Reading an antibody interface on a flavin reductase

The target is flavin reductase from Krasilnikovia cinnamomea: MTASSPDEHVGQRPTWLCRACAQPWPCPDARRELLQEFQGFTSVLTIYLSAQMCEAIQDFALHHDAPPPNLYQRFLGWVRSPESGEEPSA

The starting binder is an antibody Fv: VH: QVQLQQPGTELVKPGASVKLSCKASGYNFLIRAMHWVKQRPGQGLEWIGHILPFIGLTNYNEKFKRMATLTVDKSSSTAYMQLSSLTSEDSAVYYCARSKSFKNYAMDYWGQGTSVTVSS VL: EIQMTQTTSSLSASLGDRVTISCRASQDVSDKLNWYQQKPDGTVKLLIYYASNLQSGVPSRFSGSGSGTDYSLTISNLEQEDIATYFCQQTDDLPFTFGGGTKLEIK

The predicted pose of the binder on its target:
């Protein structure tokens, strides 16, 4: 099953899986795109991702799921890595 | 694909308000500013303002600040502009357009525009 | 607020011609100058951003140049589909402002 027209790599609520690739969002492609988009504005990117992590925590709680471990690492831990777009961790 | 969907026409009476919609798809709506632009018939383009959806931050052209209000619905990726106390001078086509990037305010995708007619 | 002036309001040229449309800002806009094409049906497209960068999908016969307060859009080898109105815009300082437009007609 191949997408002929790429979707953006955005998180699908309430699951927080990537709409385009179904990996946990932020997926490797989303991370690369976000770092590129916010080059020179890492503090703003951190604020945006912190807000998204809070929404995800709320969604996981509302659906009675145990939250996945290491949400901080998943949403924020890659933002200050010099090569975060090369080695996906989650 | 990037799409900005706007309704084609709106008819309003003088003194009334209208709320124009711009439904975005195909990109990360939250991190790129959405602009609104006015064009009266046979005339040029005027920037009304923009909104950054993830925090609701707005900037308005002072000329429109008293009549225009920009909002978003994050869950539906829809931007709105409410225009209040309309007069015949407000009859125009109103476009939404997105910023090319977070840092670049060039408007790289435009809606088809909504034609607003104010008549008694 | 920064005023953008396009002194030529309309321009007539032949297919295959090279035309240049000028835009002047009331102050230095640090190359934050964009060009848009509006077709007769109202459709608007970005052509050039940051004075000289060609937007993806725009034919290479379009080019932008200039700096400071004086900017130009050049269209080489005019085609029928280039019938449109062309607007410059500065995005250096709020409020963002457009030039008055230059309507291009083909003889």
């Amino acid at each position: 099953m191949t997408a002929s027209s790429p979707d953006e790599h955005v998180g699908q609520r309430p699951t927080w899986l990537c709409r385009a690739c179904a990996q946990p969002w932020p997926c490797p492609d989303a991370r690369r795109e976000l770092l590129q988009e916010f080059q020179g504005f890492t503090s703003v990117l951190t604020i945006y991702l912190s807000a998204q992590m809070c929404e995800a925590i709320q969604d996981f709680a509302l659906h009675h799921d145990a939250p996945p471990p290491n949400l901080y690492q998943r949403f924020l831990g890659w933002v200050r890595s010099p090569e975060s777009g090369e080695e996906p961790s989650a | 694909q990037v799409q900005l969907q706007q309704p084609g026409t709106e008819l309003v009476k003088p003194g009334a308000s209208v709320k124009l919609s711009c439904k975005a798809s195909g990109y990360n709506f939250l991190i790129r500013a959405m602009h609104w632009v006015k064009q009266r018939p046979g005339q040029g383009l005027e920037w009304i303002g923009h909104i950054l959806p993830f925090i609701g931050l707005t900037n308005y052209n002072e000329k429109f600040k008293r009549m225009a209000t920009l909002t978003v619905d994050k869950s539906s990726s829809t931007a709105y502009m409410q225009l209040s106390s309309l007069t015949s001078e407000d009859s125009a086509v109103y476009y939404c357009a997105r910023s090319k990037s977070f840092k670049n305010y060039a408007m790289d995708y435009w809606g088809q525009g909504t034609s607003v007619t104010v008549s008694s | 607020e920064i005023q953008m002036t396009q002194t030529t309001s309309s321009l007539s040229a032949s297919l295959g011609d090279r035309v240049t449309i000028s835009c002047r800002a009331s102050q230095d806009v640090s190359d934050k100058l964009n060009w848009y094409q509006q077709k007769p049906d109202g459709t608007v497209k970005l052509l050039i951003y940051y004075a000289s960068n060609l937007q993806s999908g725009v034919p290479s016969r379009f080019s932008g140049s200039g700096s400071g307060t004086d900017y130009s859009l050049t269209i080489s080898n005019l085609e029928q589909e280039d019938i449109a109105t062309y607007f410059c815009q500065q995005t250096d300082d709020l409020p963002f402002t457009f030039g008055g437009g230059t309507k291009l007609e083909i003889k």

Binder residues carry HC or LC for heavy or light chain and are numbered sequentially along each chain; unprefixed residues belong to the target. Every structure and outcome here is computed, and none is measured.

The site combines helical residues, including E37, F38, V44 and Y48, with loop residues such as V10, Q39 and F41. At the start, HC L30, HC I31 and HC F54 gather around Y48, HC R32 pairs with E37, and HC F102 and HC K103 lie against F41. Each mutant is made from the best design so far, the incumbent.

Problem: What does HC N28G + HC R32Y do in CDR-H1?

Solution: The mutant is expected to be a much weaker binder. In the incumbent, HC N28 touches V10 and hydrogen-bonds to Y48, while HC R32 forms a salt bridge with E37. Glycine has no side chain and tyrosine no charge, which may be why no reliable pose emerges.

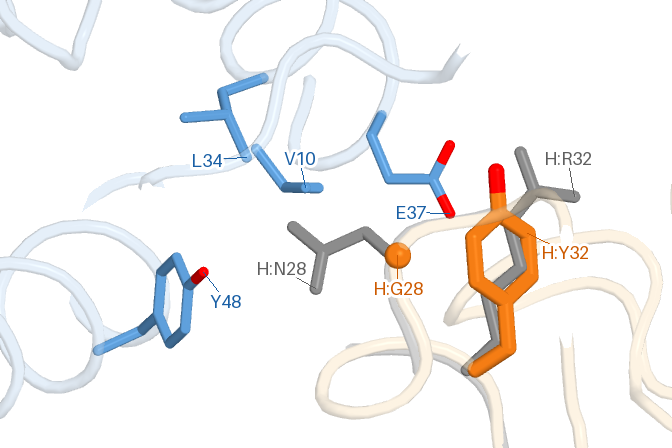
HC N28G + HC R32Y near V10, E37 and Y48, with old side chains gray, new ones orange and target residues blue. Dashes in these pictures mark polar contacts in a single prediction; the text counts only contacts that most of the models share.

Problem: How does the same loop take HC Y27K + HC I31K?

Solution: Predicted binding is sharply reduced, and the binder's placement becomes uncertain. HC Y27 only grazes E8, but HC I31 rests against E37, F38 and Y48. Despite the nearby acids, lysine plausibly suits that partly aromatic surface poorly.

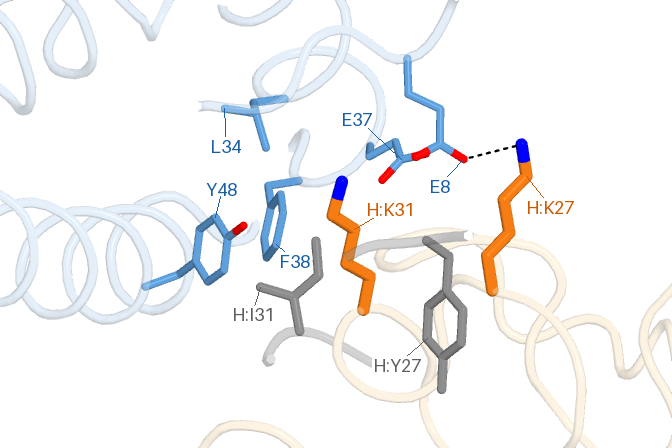
HC Y27K + HC I31K beside E8, E37, F38 and Y48.

Problem: What follows from HC R98H + HC Y105P in CDR-H3?

Solution: A large predicted gain makes this the incumbent. Neither position holds a steady target contact before or after, but HC N28 gains a backbone hydrogen bond to E8. Proline restricts the backbone, so an indirect effect on loop shape is possible, though the two mutations cannot be separated.

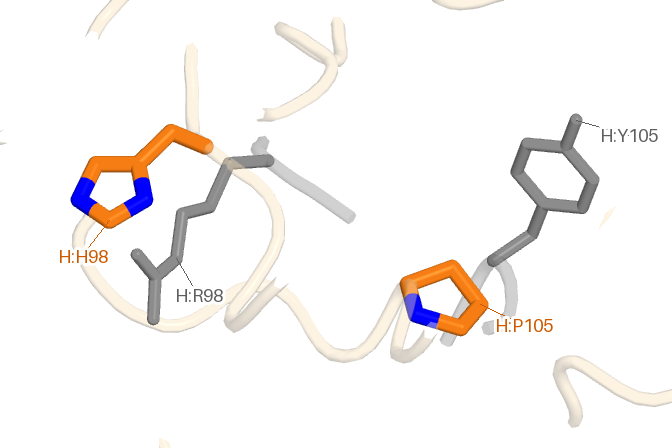
HC R98H + HC Y105P, with no target residue close enough to draw.

Problem: How does HC I55L + LC L94E, in CDR-H2 and CDR-L3, compare?

Solution: The pair is expected to help and is carried forward. HC L55 brushes I47, where isoleucine has no lasting contact, and LC position 94 stays off the target. So small a contact change does not really explain the gain.

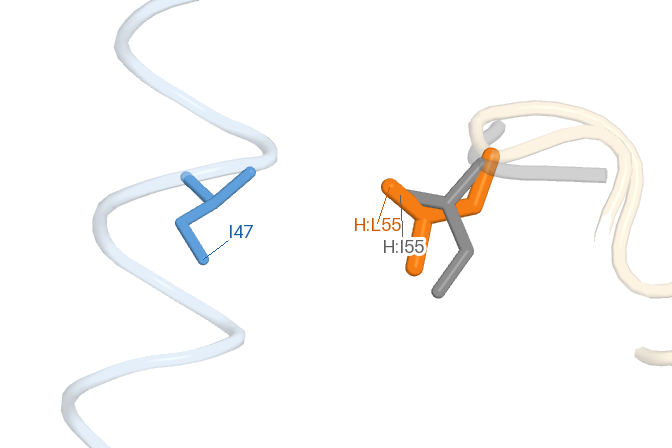
HC I55L next to I47.

Problem: What happens with HC L30D + HC K103N, in CDR-H1 and CDR-H3?

Solution: This is a predicted loss. HC L30 packs against Y48, whereas aspartate only skims Y48 and Q52. HC N103 still meets F41 but lacks lysine's hydrogen bond to the Q39 backbone, perhaps for want of reach. The links from HC N28 and HC R32 to E8 also disappear.

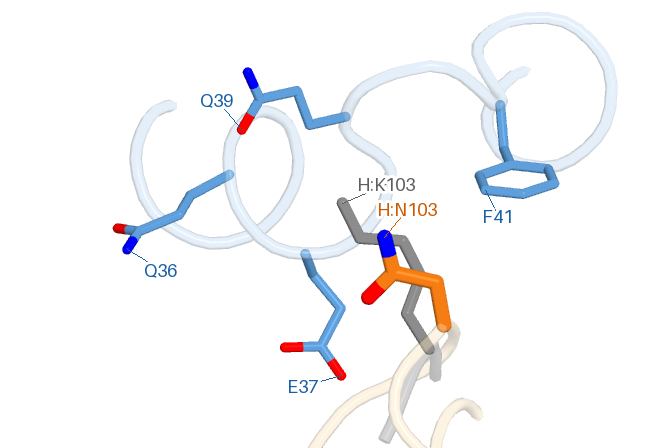
HC K103N with Q39 and F41.

Problem: Does HC I31L + HC R32F help or hurt?

Solution: It is expected to hurt badly, and no dependable pose is found. The incumbent's HC I31 sits on F38 and Y48, and its HC R32 now bridges to both E8 and E37. Phenylalanine cannot replace that charge pairing, so whether leucine alone is tolerated remains open.

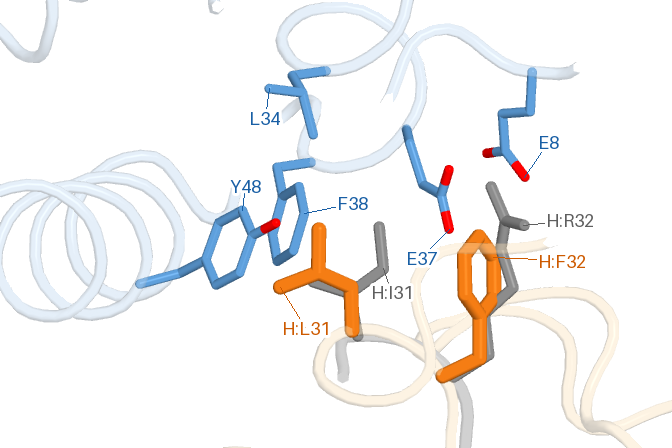
HC I31L + HC R32F among E8, E37, F38 and Y48.

Problem: What about HC G26S + HC F102W, in CDR-H1 and CDR-H3?

Solution: The predicted loss is large. Tryptophan keeps phenylalanine's backbone hydrogen bond to E37 and its packing with E37, F38, F41 and V44, while HC position 26 trades a faint touch on R19 for one on E8. Elsewhere, HC R32 loses E8, HC F54 loses I47 and HC S101 loses E37, although HC I31 gains E37. The bigger ring may nudge its neighbours out of place.

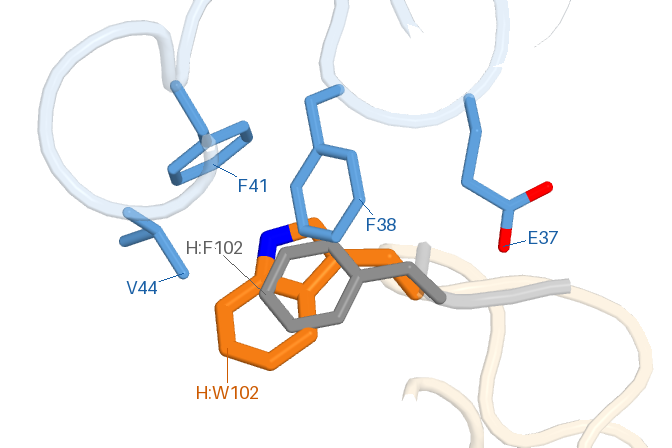
HC F102W against E37, F38, F41 and V44.

Problem: How does HC I31Y + HC K103N fare?

Solution: Predicted binding is greatly reduced, with no trustworthy pose to inspect. Tyrosine may be too bulky for isoleucine's place on F38 and Y48, and the lysine that reaches the Q39 backbone is again removed.

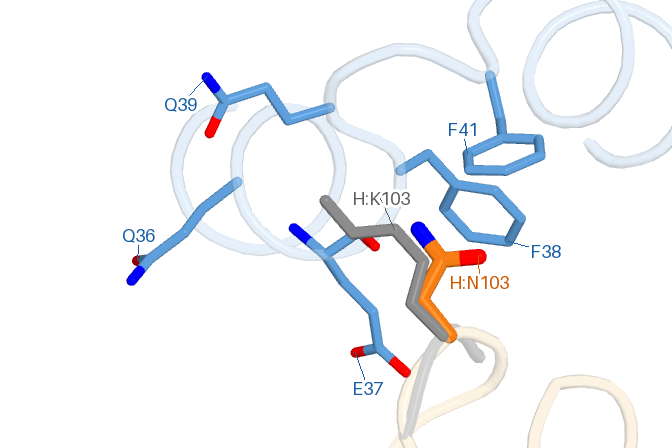
HC K103N near F38, Q39 and F41.

Problem: What is the effect of HC F54N + HC F102L, in CDR-H2 and CDR-H3?

Solution: A far weaker binder is expected. In the incumbent, HC F54 covers V44, I47 and Y48, and HC F102 covers the adjoining patch around F38 and F41. The mutant cannot be placed reliably, probably because removing both rings sacrifices too much hydrophobic packing.

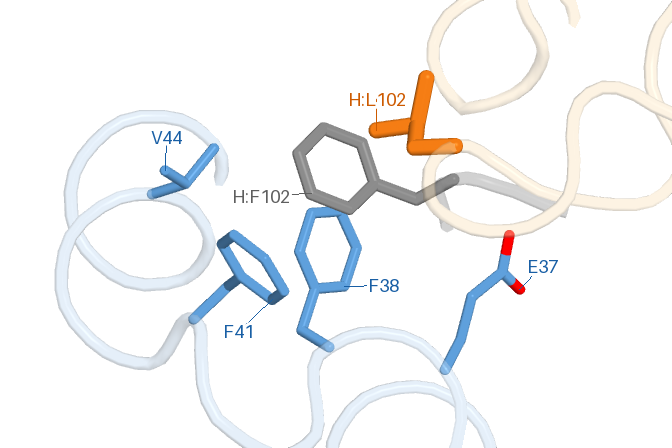
HC F102L with E37, F38, F41 and V44.

Problem: Where does HC N28A + HC K103D lead?

Solution: It leads to a large predicted loss. Alanine retains the backbone hydrogen bond to E8 but gives up asparagine's contacts with V10 and Y48. Aspartate still meets F41 without bonding to Q39, and HC F54 loses I47. A negative charge may also be unwelcome near E37.

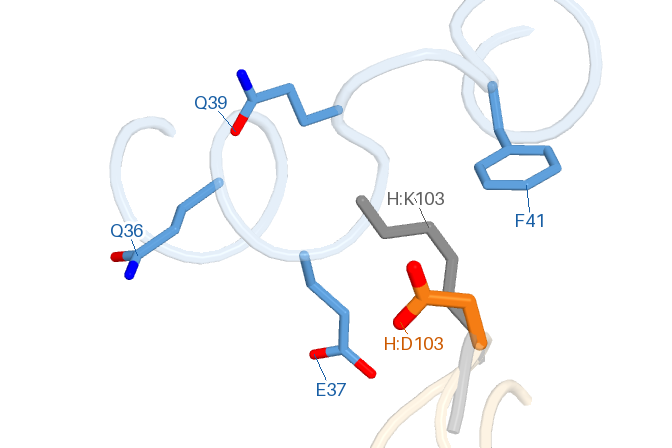
HC K103D beside E37, Q39 and F41.

Problem: How does CDR-H1 respond to HC G26Q + HC L30M?

Solution: Predicted binding is reduced. Glutamine adds only a glancing contact with D7 to the one with R19, and methionine loosens leucine's packing on Y48. Since aspartate loosens it too, leucine's branched shape may matter as well as its hydrophobicity.

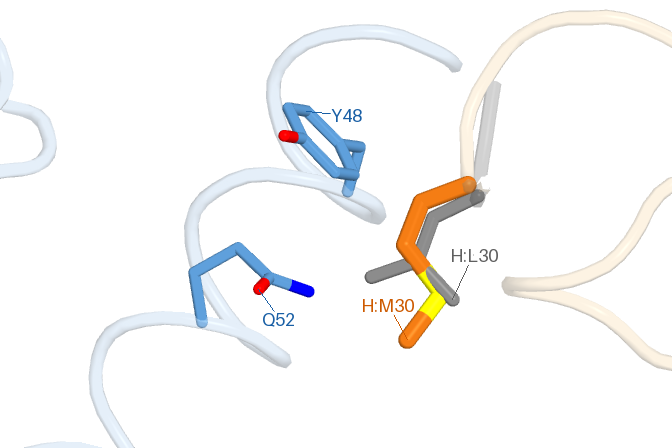
HC L30M near Y48 and Q52.

Problem: What comes of HC L55I + HC S101Y, a reversion paired with a CDR-H3 mutation?

Solution: The pair is expected to hurt. Isoleucine packs against V44 in place of leucine's touch on I47. Where serine rests on E37, tyrosine meets Q36 and makes a backbone hydrogen bond to E37. However, HC R32 loses its salt bridges and HC N28 leaves V10, which likely outweighs the new contacts.

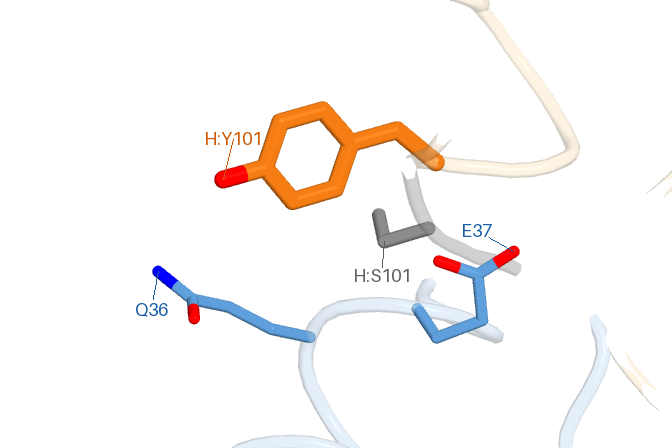
HC S101Y with Q36 and E37.

Problem: What does HC L55K + HC S101R do at the same positions?

Solution: This mutant is expected to be a much weaker binder. It adopts a different pose, in which HC K55 leaves I47 to pair with E37 and lie on F41, while HC R101 leaves E37 and merely grazes V10, G11 and Y48. A new salt bridge need not compensate for a rearranged interface.

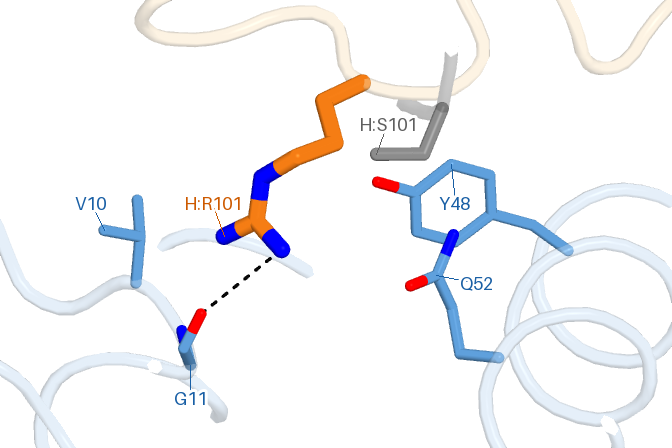
HC S101R near V10, G11 and Y48.

Problem: What happens with HC A33N + HC H98K, in CDR-H1 and CDR-H3?

Solution: Predicted binding is improved, and the mutant becomes the incumbent. Neither position engages the target steadily in either design, so the contacts leave this gain unexplained.

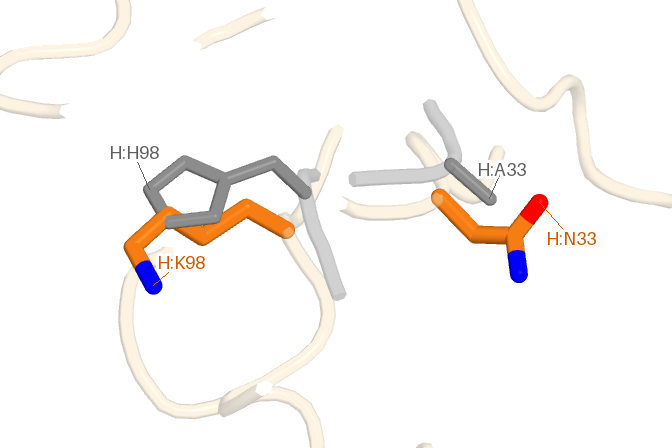
HC A33N + HC H98K, with no target residue near enough to show.

Problem: How does HC I31W + HC F54L compare?

Solution: It brings a large predicted loss and no convincing pose. Both original residues press on Y48. Tryptophan may crowd that residue and F38, while leucine may cover V44 and I47 less well than a ring does.

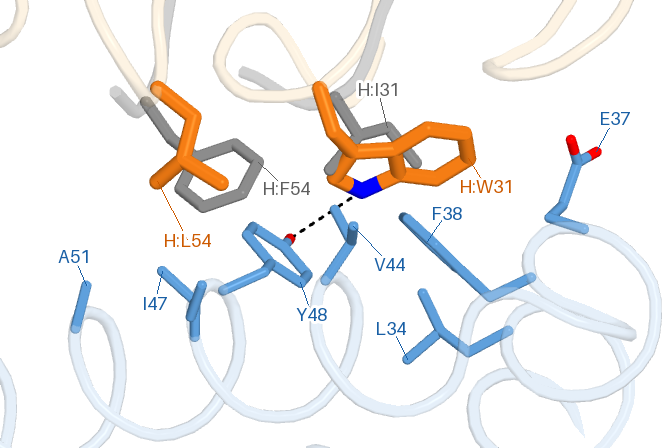
HC I31W + HC F54L around F38, V44, I47 and Y48.

Problem: Does HC F54V + HC S101E help or hurt?

Solution: It is expected to hurt. Valine keeps Y48 but misses V44 and I47, although HC L55 settles onto I47. Glutamate packs against E37 as serine does, bringing like charges together. Lost coverage and repulsion could each contribute.

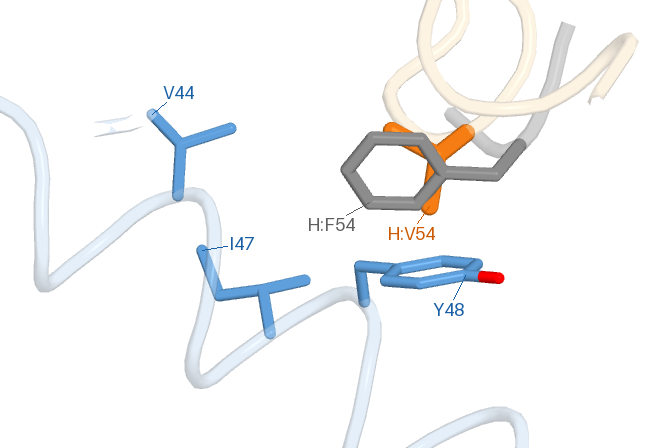
HC F54V beside V44, I47 and Y48.

Problem: What follows from HC K103Y + LC S52D, in CDR-H3 and CDR-L2?

Solution: Predicted binding is strongly reduced. Tyrosine lies against F38 and Q39, giving up lysine's hydrogen bond to Q39 and its packing on F41. HC F102 also loses F41, HC F54 loses V44 and HC S101 loses E37, suggesting a wider disturbance. LC position 52 has no stable target contact either way.

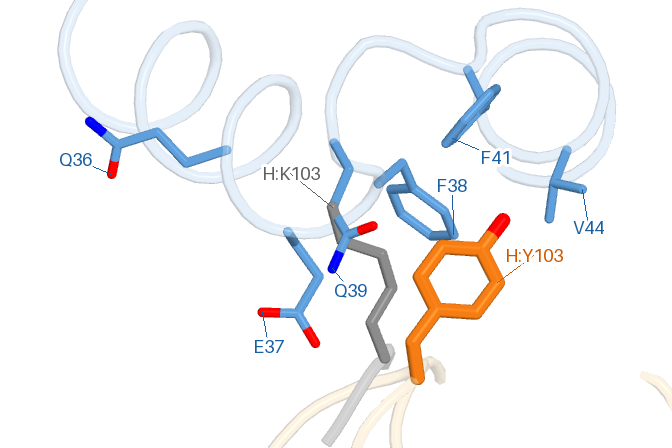
HC K103Y with F38, Q39 and F41.

The best design overall carries HC A33N + HC I55L + HC R98K + HC Y105P + LC L94E. Its interface is confidently modelled, and it is expected to be a much stronger binder than the start.

Its sequence is: VH: QVQLQQPGTELVKPGASVKLSCKASGYNFLIRNMHWVKQRPGQGLEWIGHILPFLGLTNYNEKFKRMATLTVDKSSSTAYMQLSSLTSEDSAVYYCAKSKSFKNPAMDYWGQGTSVTVSS VL: EIQMTQTTSSLSASLGDRVTISCRASQDVSDKLNWYQQKPDGTVKLLIYYASNLQSGVPSRFSGSGSGTDYSLTISNLEQEDIATYFCQQTDDEPFTFGGGTKLEIK

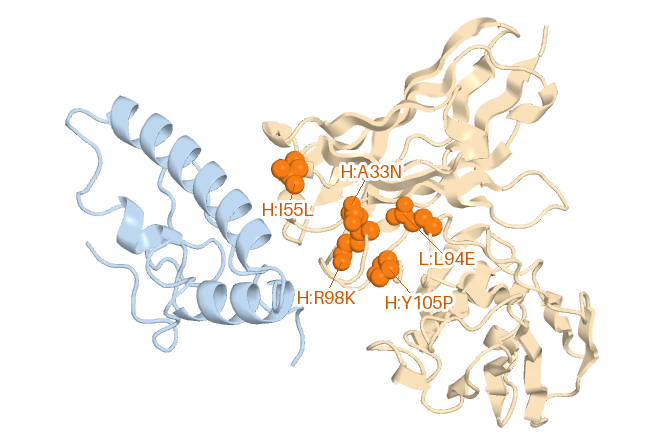
The whole final complex, with the target pale blue, the binder pale orange and side chains that differ from the start as orange spheres.

Against this target, the predictions favor a heavy-chain interface with a closely fitted hydrophobic centre: branched aliphatic side chains at HC L30 and HC I31 on Y48, a phenyl ring at HC F54 across V44, I47 and Y48, and another at HC F102 against F38, F41 and V44. Around it, they favor the amide of HC N28 for Y48, the positive charge of HC R32 for E8 and E37, a small residue at HC S101, and the long lysine at HC K103 for F41 and the Q39 backbone.

They disfavor enlarging, shrinking or charging the central residues, or removing the polar anchors around them. Because mutations come in pairs, these individual preferences are inferences. Every predicted gain leaves the main contact residues intact and changes positions with little or no direct contact with the target.